# Stepwise mutation of a minibinder against a single-stranded DNA-binding protein

The target was a single-stranded DNA-binding protein from an unclassified Fusobacterium, or possibly one domain of it: MKLNNVNLIGRLTWDPEFNMSQSGSDYCKFSIAVNRPFKTDEADFIKCVAFGVKADIIKKYVHKGDRVGVSGRLQMGRYKIKDETRITYSVVVEAIELLSPKNKEIAQTNNDSWDDEDFPFL

The starting design was a 67-residue minibinder: SNLFDDPENLYDLLNYAIEKLEERGIEPTITSVIAVAKDFNASEKALKLAREMLREKFGDQIVIDDQ

Co-folded model of the target and the binder:
Amino acid sequence: MKLNNVNLIGRLTWDPEFNMSQSGSDYCKFSIAVNRPFKTDEADFIKCVAFGVKADIIKKYVHKGDRVGVSGRLQMGRYKIKDETRITYSVVVEAIELLSPKNKEIAQTNNDSWDDEDFPFL
Amino acid sequence: SNLFDDPENLYDLLNYAIEKLEERGIEPTITSVIAVAKDFNASEKALKLAREMLREKFGDQIVIDDQ
């Protein structure tokens, strides 16, 4: 039983960043601004990461300023910089909805199932 | 051009690699996880850091098969 679910709506703060794999799967990193209720001039900036099919959708359709819905899980990262431990959090995307007007007719084709990507070592 | 030189991004990749290996019934080891990182074109610097992270932070999730 999993009890780690994050559901957010926000707009991208800059264009997403990508690394391609040799097998054709992408890693995608992006940040969304999520407004506070009743205070539209305040936002929380949430790091999101996507792999595979979700990253491909973002690569094709999603740019700075676009609104998206993100469903996923919260994942902690822990690492050191100059002997200082940093703890960070990101949302690992499991489903994405395209909410910008230019993309709304596409949003219903968004599949939240994880499909296998080709791994060359398999 | 290599996002995985940033430890935060590299950590994302290592978690993904472990999950995908388990999903496919392949035992996550330092060797098999590093193979995934190489597929994502991680630099030699990132691979060195990845080995360190796998030994320290992922020790309960992975077989240490260091040679």
């Amino acid at each position: 039983m999993k009890l780690n679910n994050v559901n957010l709506i926000g707009r991208l703060t800059w264009d997403p960043e990508f690394n391609m794999s040799q097998s054709g799967s992408d890693y995608c990193k992006f940040s969304i601004a999520v407004n506070r209720p009743f205070k539209t001039d305040e936002a929380d900036f949430i790091k999101c990461v996507a792999f595979g099919v979700k990253a491909d959708i973002i690569k094709k359709y999603v740019h700075k300023g676009d609104r998206v819905g993100v469903s996923g899980r919260l994942q902690m990262g822990r690492y050191k910089i100059k002997d200082e431990t940093r703890i960070t959090y990101s949302v690992v995307v499991e489903a994405i909805e395209l909410l910008s007007p230019k993309n709304k007719e596409i949003a219903q084709t968004n599949n939240d199932s994880w499909d296998d990507e080709d791994f060359p070592f398999l | 051009s290599n996002l995985f030189d940033d430890p935060e991004n590299l950590y994302d990749l290592l978690n993904y690699a472990i999950e995908k290996l388990e999903e496919r019934g392949i035992e996550p080891t330092i060797t098999s996880v590093i193979a995934v990182a190489k597929d994502f074109n991680a630099s030699e610097k990132a691979l060195k850091l990845a080995r360190e992270m796998l030994r320290e932070k992922f020790g309960d999730q992975i077989v240490i098969d260091d040679q």

The site lay across the target's strands and a neighboring loop, M20 to D26. It offered aromatic side chains (Y27, F51, Y79), positive charges (K29, K47, R73, R78) and neutral polar groups (Q75, T88, S90).

Nothing was measured at the bench, so all structures and outcomes below are computed predictions. Each step mutated the best design so far, called the parent sequence, and mutations were carried forward only where stated.

## Step 1. P7L+I26P+F40Y

Binder P7, in helix 1, rested against target Y79, while the binder's loop residue I26 made no lasting contact. Binder F40, in helix 2, lay against target S21, S25, D26, Y27 and F51. The predicted result for binding was a large loss relative to the parent sequence. The variant could not be placed reliably on the target, and no single mutation could be blamed.

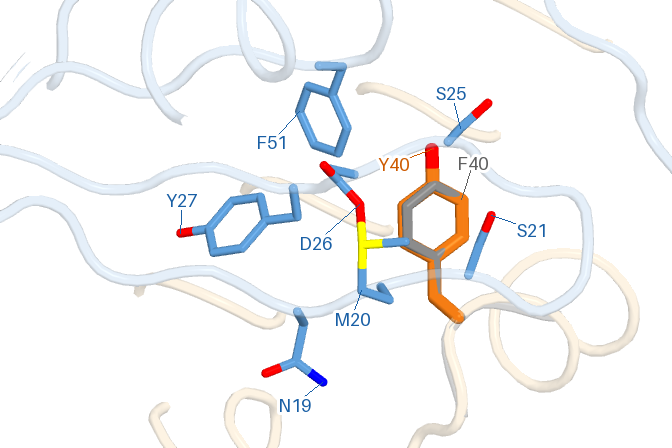
F40Y is overlaid on the parent's pose, with the old side chain in gray, the new in orange, and target residues including S25, D26, Y27 and F51 in blue. Only one of the repeated predictions is pictured each time, with dashes for its possible hydrogen bonds; a bond that most other predictions lack is treated as absent in the text.

## Step 2. L13T

Binder L13, in helix 1, only grazed target F51. With L13T installed, the binder was predicted to be far inferior. No dependable bound arrangement emerged. Threonine is polar and less suited to helices than leucine, so the mutation may have disturbed the binder's own fold.

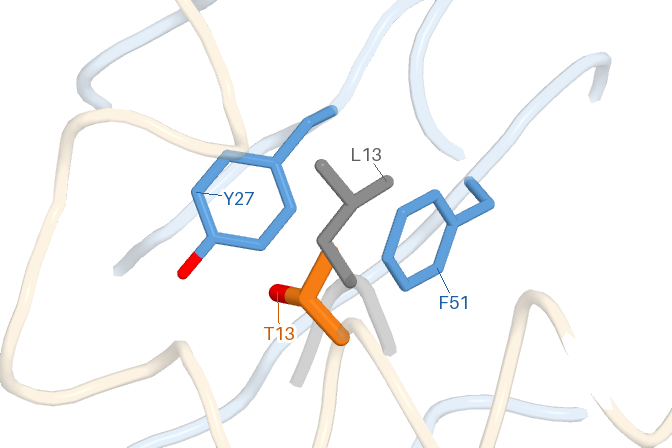
L13T is overlaid on the parent's pose beside target Y27 and F51.

## Step 3. F4I

F4, in the binder's N-terminal loop, leaned on target N19 and Y27. Where F4I was made, modelled affinity slipped. Isoleucine kept both partners and new contacts appeared elsewhere, but binder L3 and F40 lost their packing against target Y27 and F51, respectively. The flat ring probably seated the binder better than a branched side chain did.

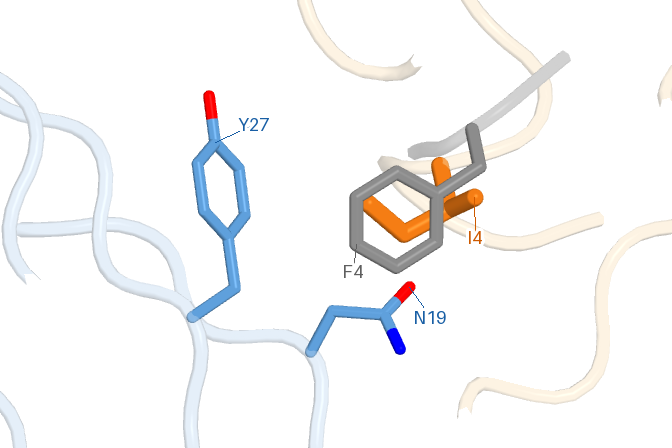
F4I is shown with target N19 and Y27.

## Step 4. Y16V

Binder Y16, in helix 1, packed against target F51. When binding was computed for Y16V, the result was a steep loss. The complex became uncertain, plausibly because valine was too short to replace the contact between two aromatic rings.

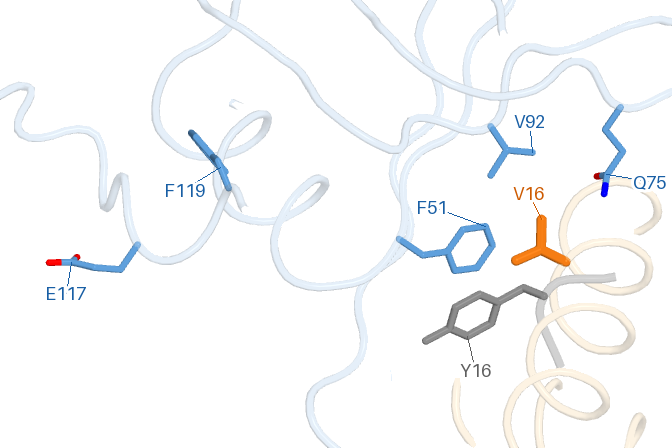
Y16V is shown with target residues including F51, Q75 and V92.

## Step 5. S1Y+E8Y+E23K

Binder E8, in helix 1, formed a salt bridge with target K47 and also touched target Y79 and T88. Binder S1 brushed target N19, and binder E23 had no steady partner. With these mutations installed, the design was expected to bind far more weakly. It found no convincing position on the target. Removal of the salt bridge was a possible cause, although E8Y was not tested alone.

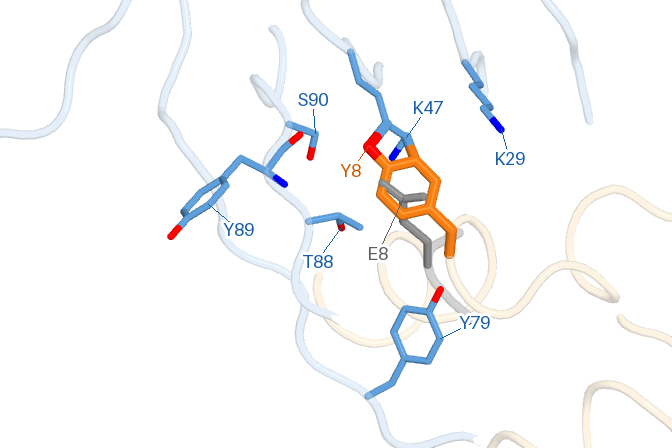
E8Y is shown with target residues including K47, Y79 and T88.

## Step 6. S1D+K20N+R24M

Binder S1 lay at the fringe of the interface by target N19, and K20 and R24 in helix 1 made no persistent target contact. On mutation of all three, predicted affinity fell sharply. No reliable complex was obtained, a result that the original contacts did not explain.

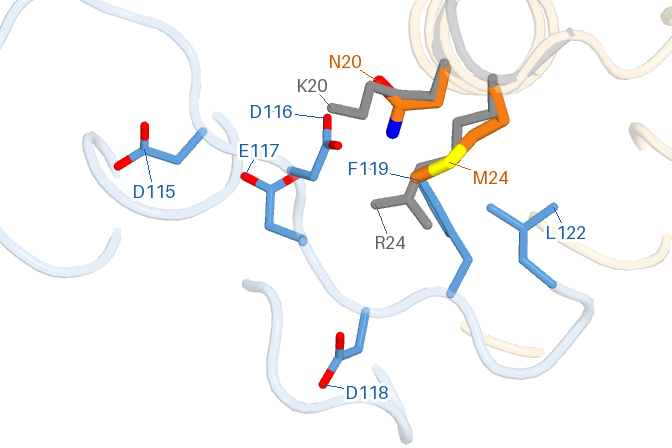
K20N and R24M are overlaid on the parent's pose with target D115 to F119 and L122.

## Step 7. L3Y+L21I+I26K

Binder L3 nestled among target E17, F18, N19 and Y27, with a backbone hydrogen bond to N19. Binder L21 and I26 had no regular target partners. Modelled binding showed a large loss relative to the parent sequence, and the binder's placement was unresolved. Tyrosine may have been too bulky for the leucine's niche, but the other mutations could also have altered the fold.

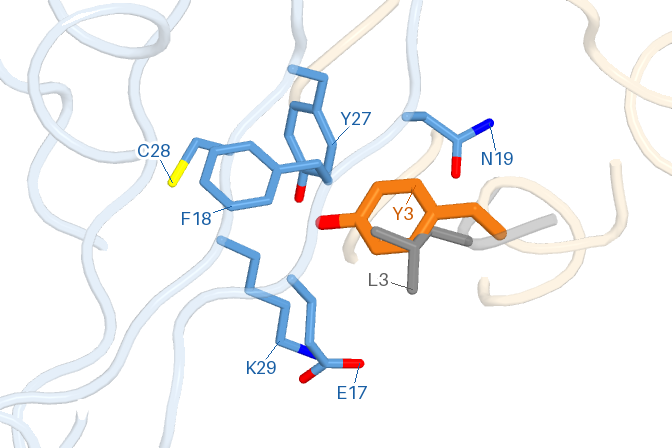
L3Y is overlaid on the parent's pose with target E17 to N19 and Y27 to K29.

## Step 8. E19S

Binder E19, in helix 1, formed a salt bridge with target R73. With E19S installed, the binder was predicted to be superior, and it became the parent sequence.

Serine itself made no steady contact. Elsewhere, binder Y11 gained packing against target Y79, and binder D39 gained a hydrogen bond to target S25. Backbone hydrogen bonds to target Q22 disappeared, as did the contact of binder D12 with target V49. The benefit may therefore have come from a shift in how the binder sat.

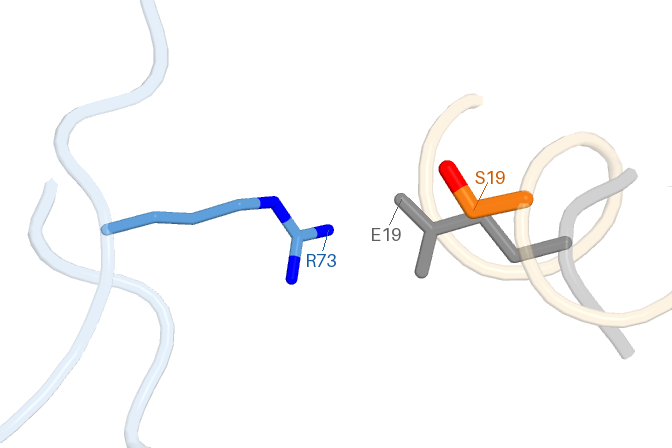
E19S is shown with target R73.

## Step 9. N2L

N2, in the binder's N-terminal loop, made only glancing contact with target N19. Where N2L was made, computed affinity dropped steeply. Leucine found no lasting partner. Despite some added packing elsewhere, the hydrogen bonds from binder L3 to target N19 and from binder D39 to target S25 were lost. Asparagine may have helped to hold the loop's backbone in position.

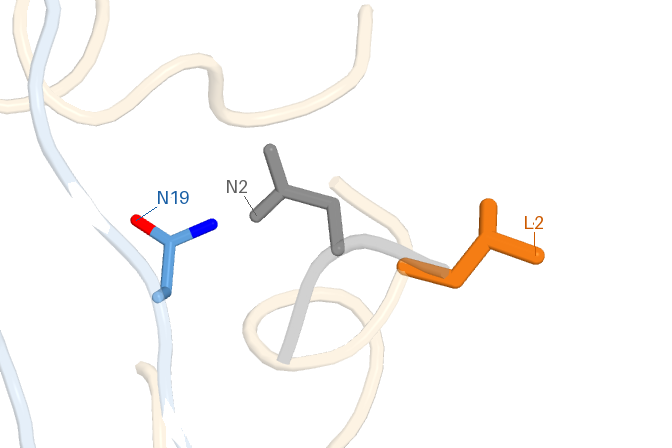
N2L is shown with target N19.

## Step 10. D12H

Binder D12, in helix 1, packed against and hydrogen-bonded to target Y27, and formed a salt bridge with target K47. Binding was modelled for D12H, and the result was a gain, so the mutation joined E19S in the parent sequence.

Histidine instead lay against target V49 and hydrogen-bonded to target S90. Binder E8 gained a hydrogen bond to target T88, while binder N9 lost one to target K29. A compact ring with polar nitrogens probably suited this partly nonpolar, partly polar patch.

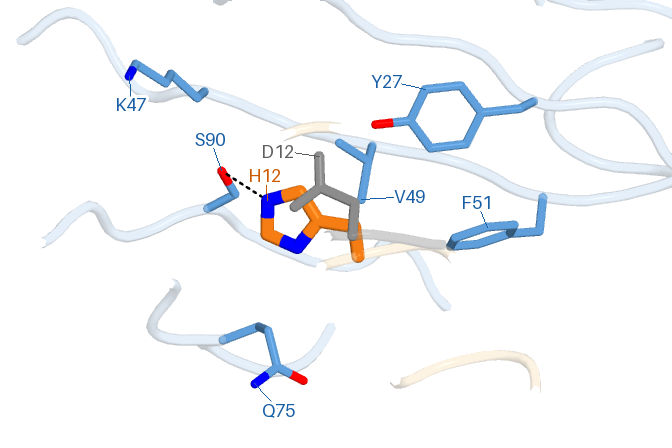
D12H is shown with target residues including Y27, K47, V49 and S90.

## Step 11. L3K+P7G+K57Y

Binder L3 contacted target E17, F18, N19 and Y27, and binder P7 contacted target Y79. K57, in the binder's helix 3, lay along target R78 and hydrogen-bonded to its backbone. With all three replaced, the binder was far inferior in the prediction and had no trustworthy placement. Removing two nonpolar contacts may have loosened the N-terminal end, though the individual effects were not separable.

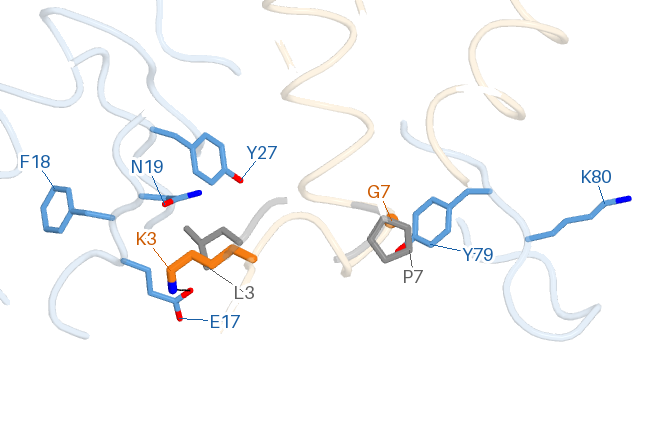
L3K and P7G are shown with target residues including F18, Y27 and Y79.

## Step 12. N2A+H12N+Y16R

In this parent sequence, binder N2 hydrogen-bonded to target N19, binder H12 engaged target V49 and S90, and binder Y16 met target F51. Where the three mutations were made, expected affinity fell a long way. No well-defined complex remained. The loss of two rings from helix 1 offered one explanation, consistent with step 4.

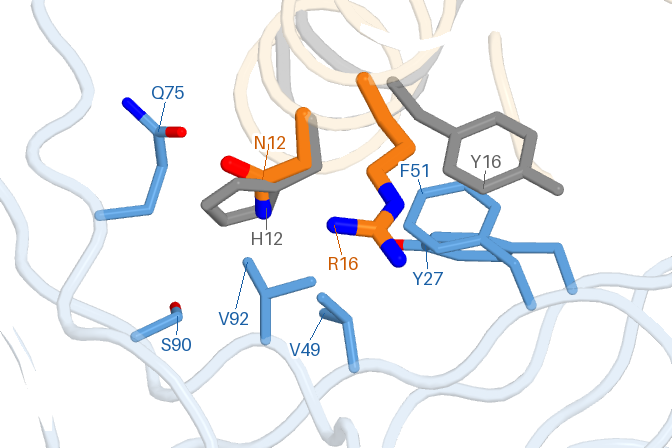
H12N and Y16R are overlaid on the parent's pose with target residues including V49, F51 and S90.

## Step 13. N2H+F4A+H12Y

Binder N2 and F4 both contacted target N19, and F4 also touched target Y27. Binder H12 sat at target V49 and S90. The computed result for binding was a large loss.

Tyrosine packed against target V49, Q75, T88 and S90 and made hydrogen bonds to the target's backbone. However, binder H2 and A4 scarcely reached target N19, and binder L3 lost its backbone hydrogen bond there. Damage at the loop may have outweighed anything tyrosine offered: more contacts at one position did not ensure a better design.

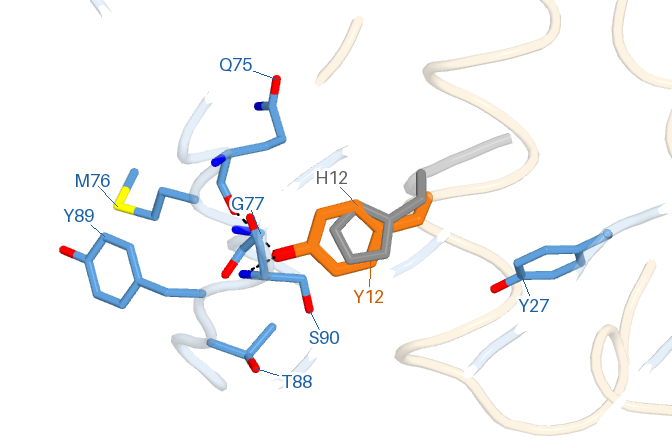
H12Y is shown with target residues including Q75, G77, T88 and S90.

## Step 14. D6G

Binder D6, just before helix 1, lightly touched target K29. With D6G installed, the design was predicted to be a much poorer binder, and its position on the target became uncertain. So faint a contact hardly explained this, but glycine may have made the entry to the helix too flexible.

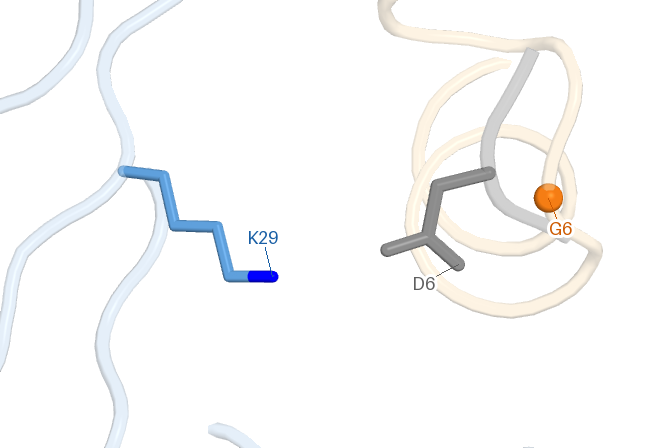
D6G is shown with target K29.

## Step 15. N9D

Binder N9, in helix 1, packed against and hydrogen-bonded to target Y27. Where N9D was made, modelled affinity was essentially preserved, and the parent sequence was retained. Aspartate kept both interactions and added packing and a salt bridge with target K29. The cost of removing water from the charges may have offset their attraction.

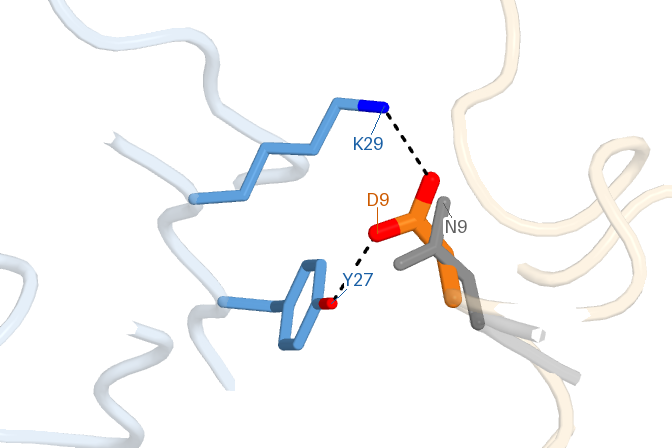
N9D is shown with target Y27 and K29.

## Step 16. N2M+L13Y+Y16F

Binder N2 hydrogen-bonded to target N19, while binder Y16 rested on target F51 and binder L13 just reached it. Predicted binding showed a heavy loss relative to the parent sequence, with no credible bound arrangement. Each position had already been sensitive to a single mutation, so the step did not establish whether the hydroxyl of Y16 mattered.

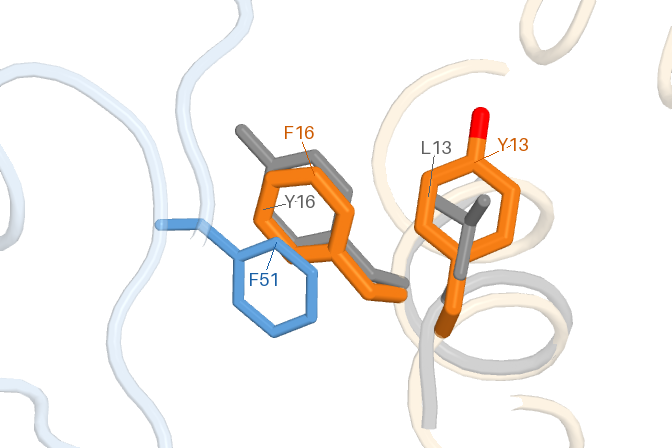
L13Y and Y16F are overlaid on the parent's pose beside target F51.

## Step 17. N9D+S19E+K57N

Binder N9 engaged target Y27, binder S19 had no steady partner, and binder K57 contacted target R78. With these mutations installed, the binder was predicted to be superior, and all three were kept.

Binder D9 formed a salt bridge with target K29, and the restored binder E19 regained its bridge to target R73. Binder N57 and M53 packed against target Y79. Target K29 also gained packing from binder L3 and a salt bridge from binder D6.

Removing a positive charge near target R78 may have helped, but K57N was never tested alone. Since N9D had been neutral by itself and removing E19 had earlier been favorable, the value of these residues probably depended on the surrounding sequence.

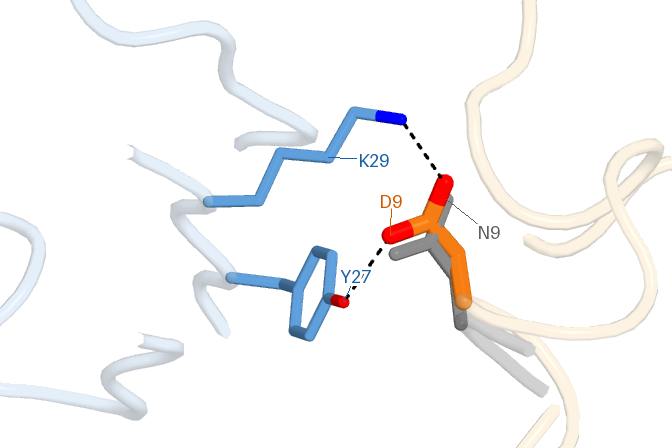
N9D is shown beside target Y27 and K29.

## The resulting design and what the target favors

The best design came from step 17. It carried N9D+D12H+K57N relative to the start and was predicted to bind far better: SNLFDDPEDLYHLLNYAIEKLEERGIEPTITSVIAVAKDFNASEKALKLAREMLRENFGDQIVIDDQ

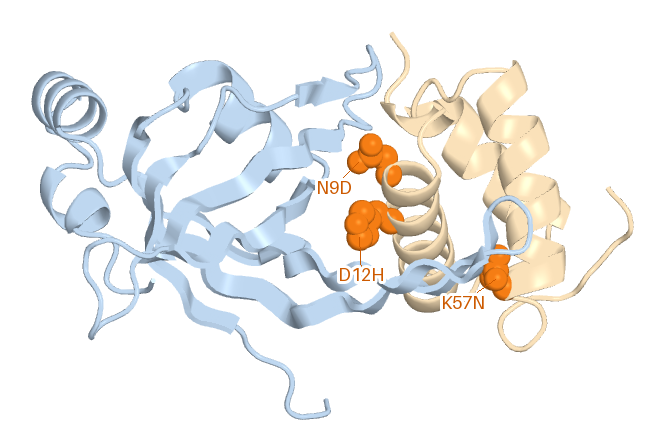
The final complex is shown with the target in pale blue, the binder in pale orange, and side chains that differ from the start as orange spheres.

The predictions favored an interface carried mainly by the binder's N-terminal loop and helix 1. Nonpolar and aromatic side chains covered the target's rings: leucine at position 3 and phenylalanine at 4 by target Y27, proline at 7 and tyrosine at 11 by target Y79, and tyrosine at 16 by target F51, joined there by F40 from helix 2. Of these, only positions 4 and 16 were tested singly.

At binder position 12, histidine was preferred to aspartate, and in the final model it contacted target V49, Q75 and S90. The favored design also placed acidic residues at positions 6 and 9 opposite target K29, at 8 opposite target K47 and at 19 opposite target R73, with a neutral asparagine at 57. A salt bridge alone, however, did not guarantee a predicted gain.

The predictions argued against replacing the rings at binder positions 4 and 16 with smaller branched side chains, and against leucine at 2, glycine at 6 and threonine at 13. Those last three positions hardly touched the target when singly mutated, so sparse contact was no assurance that a residue was free to change.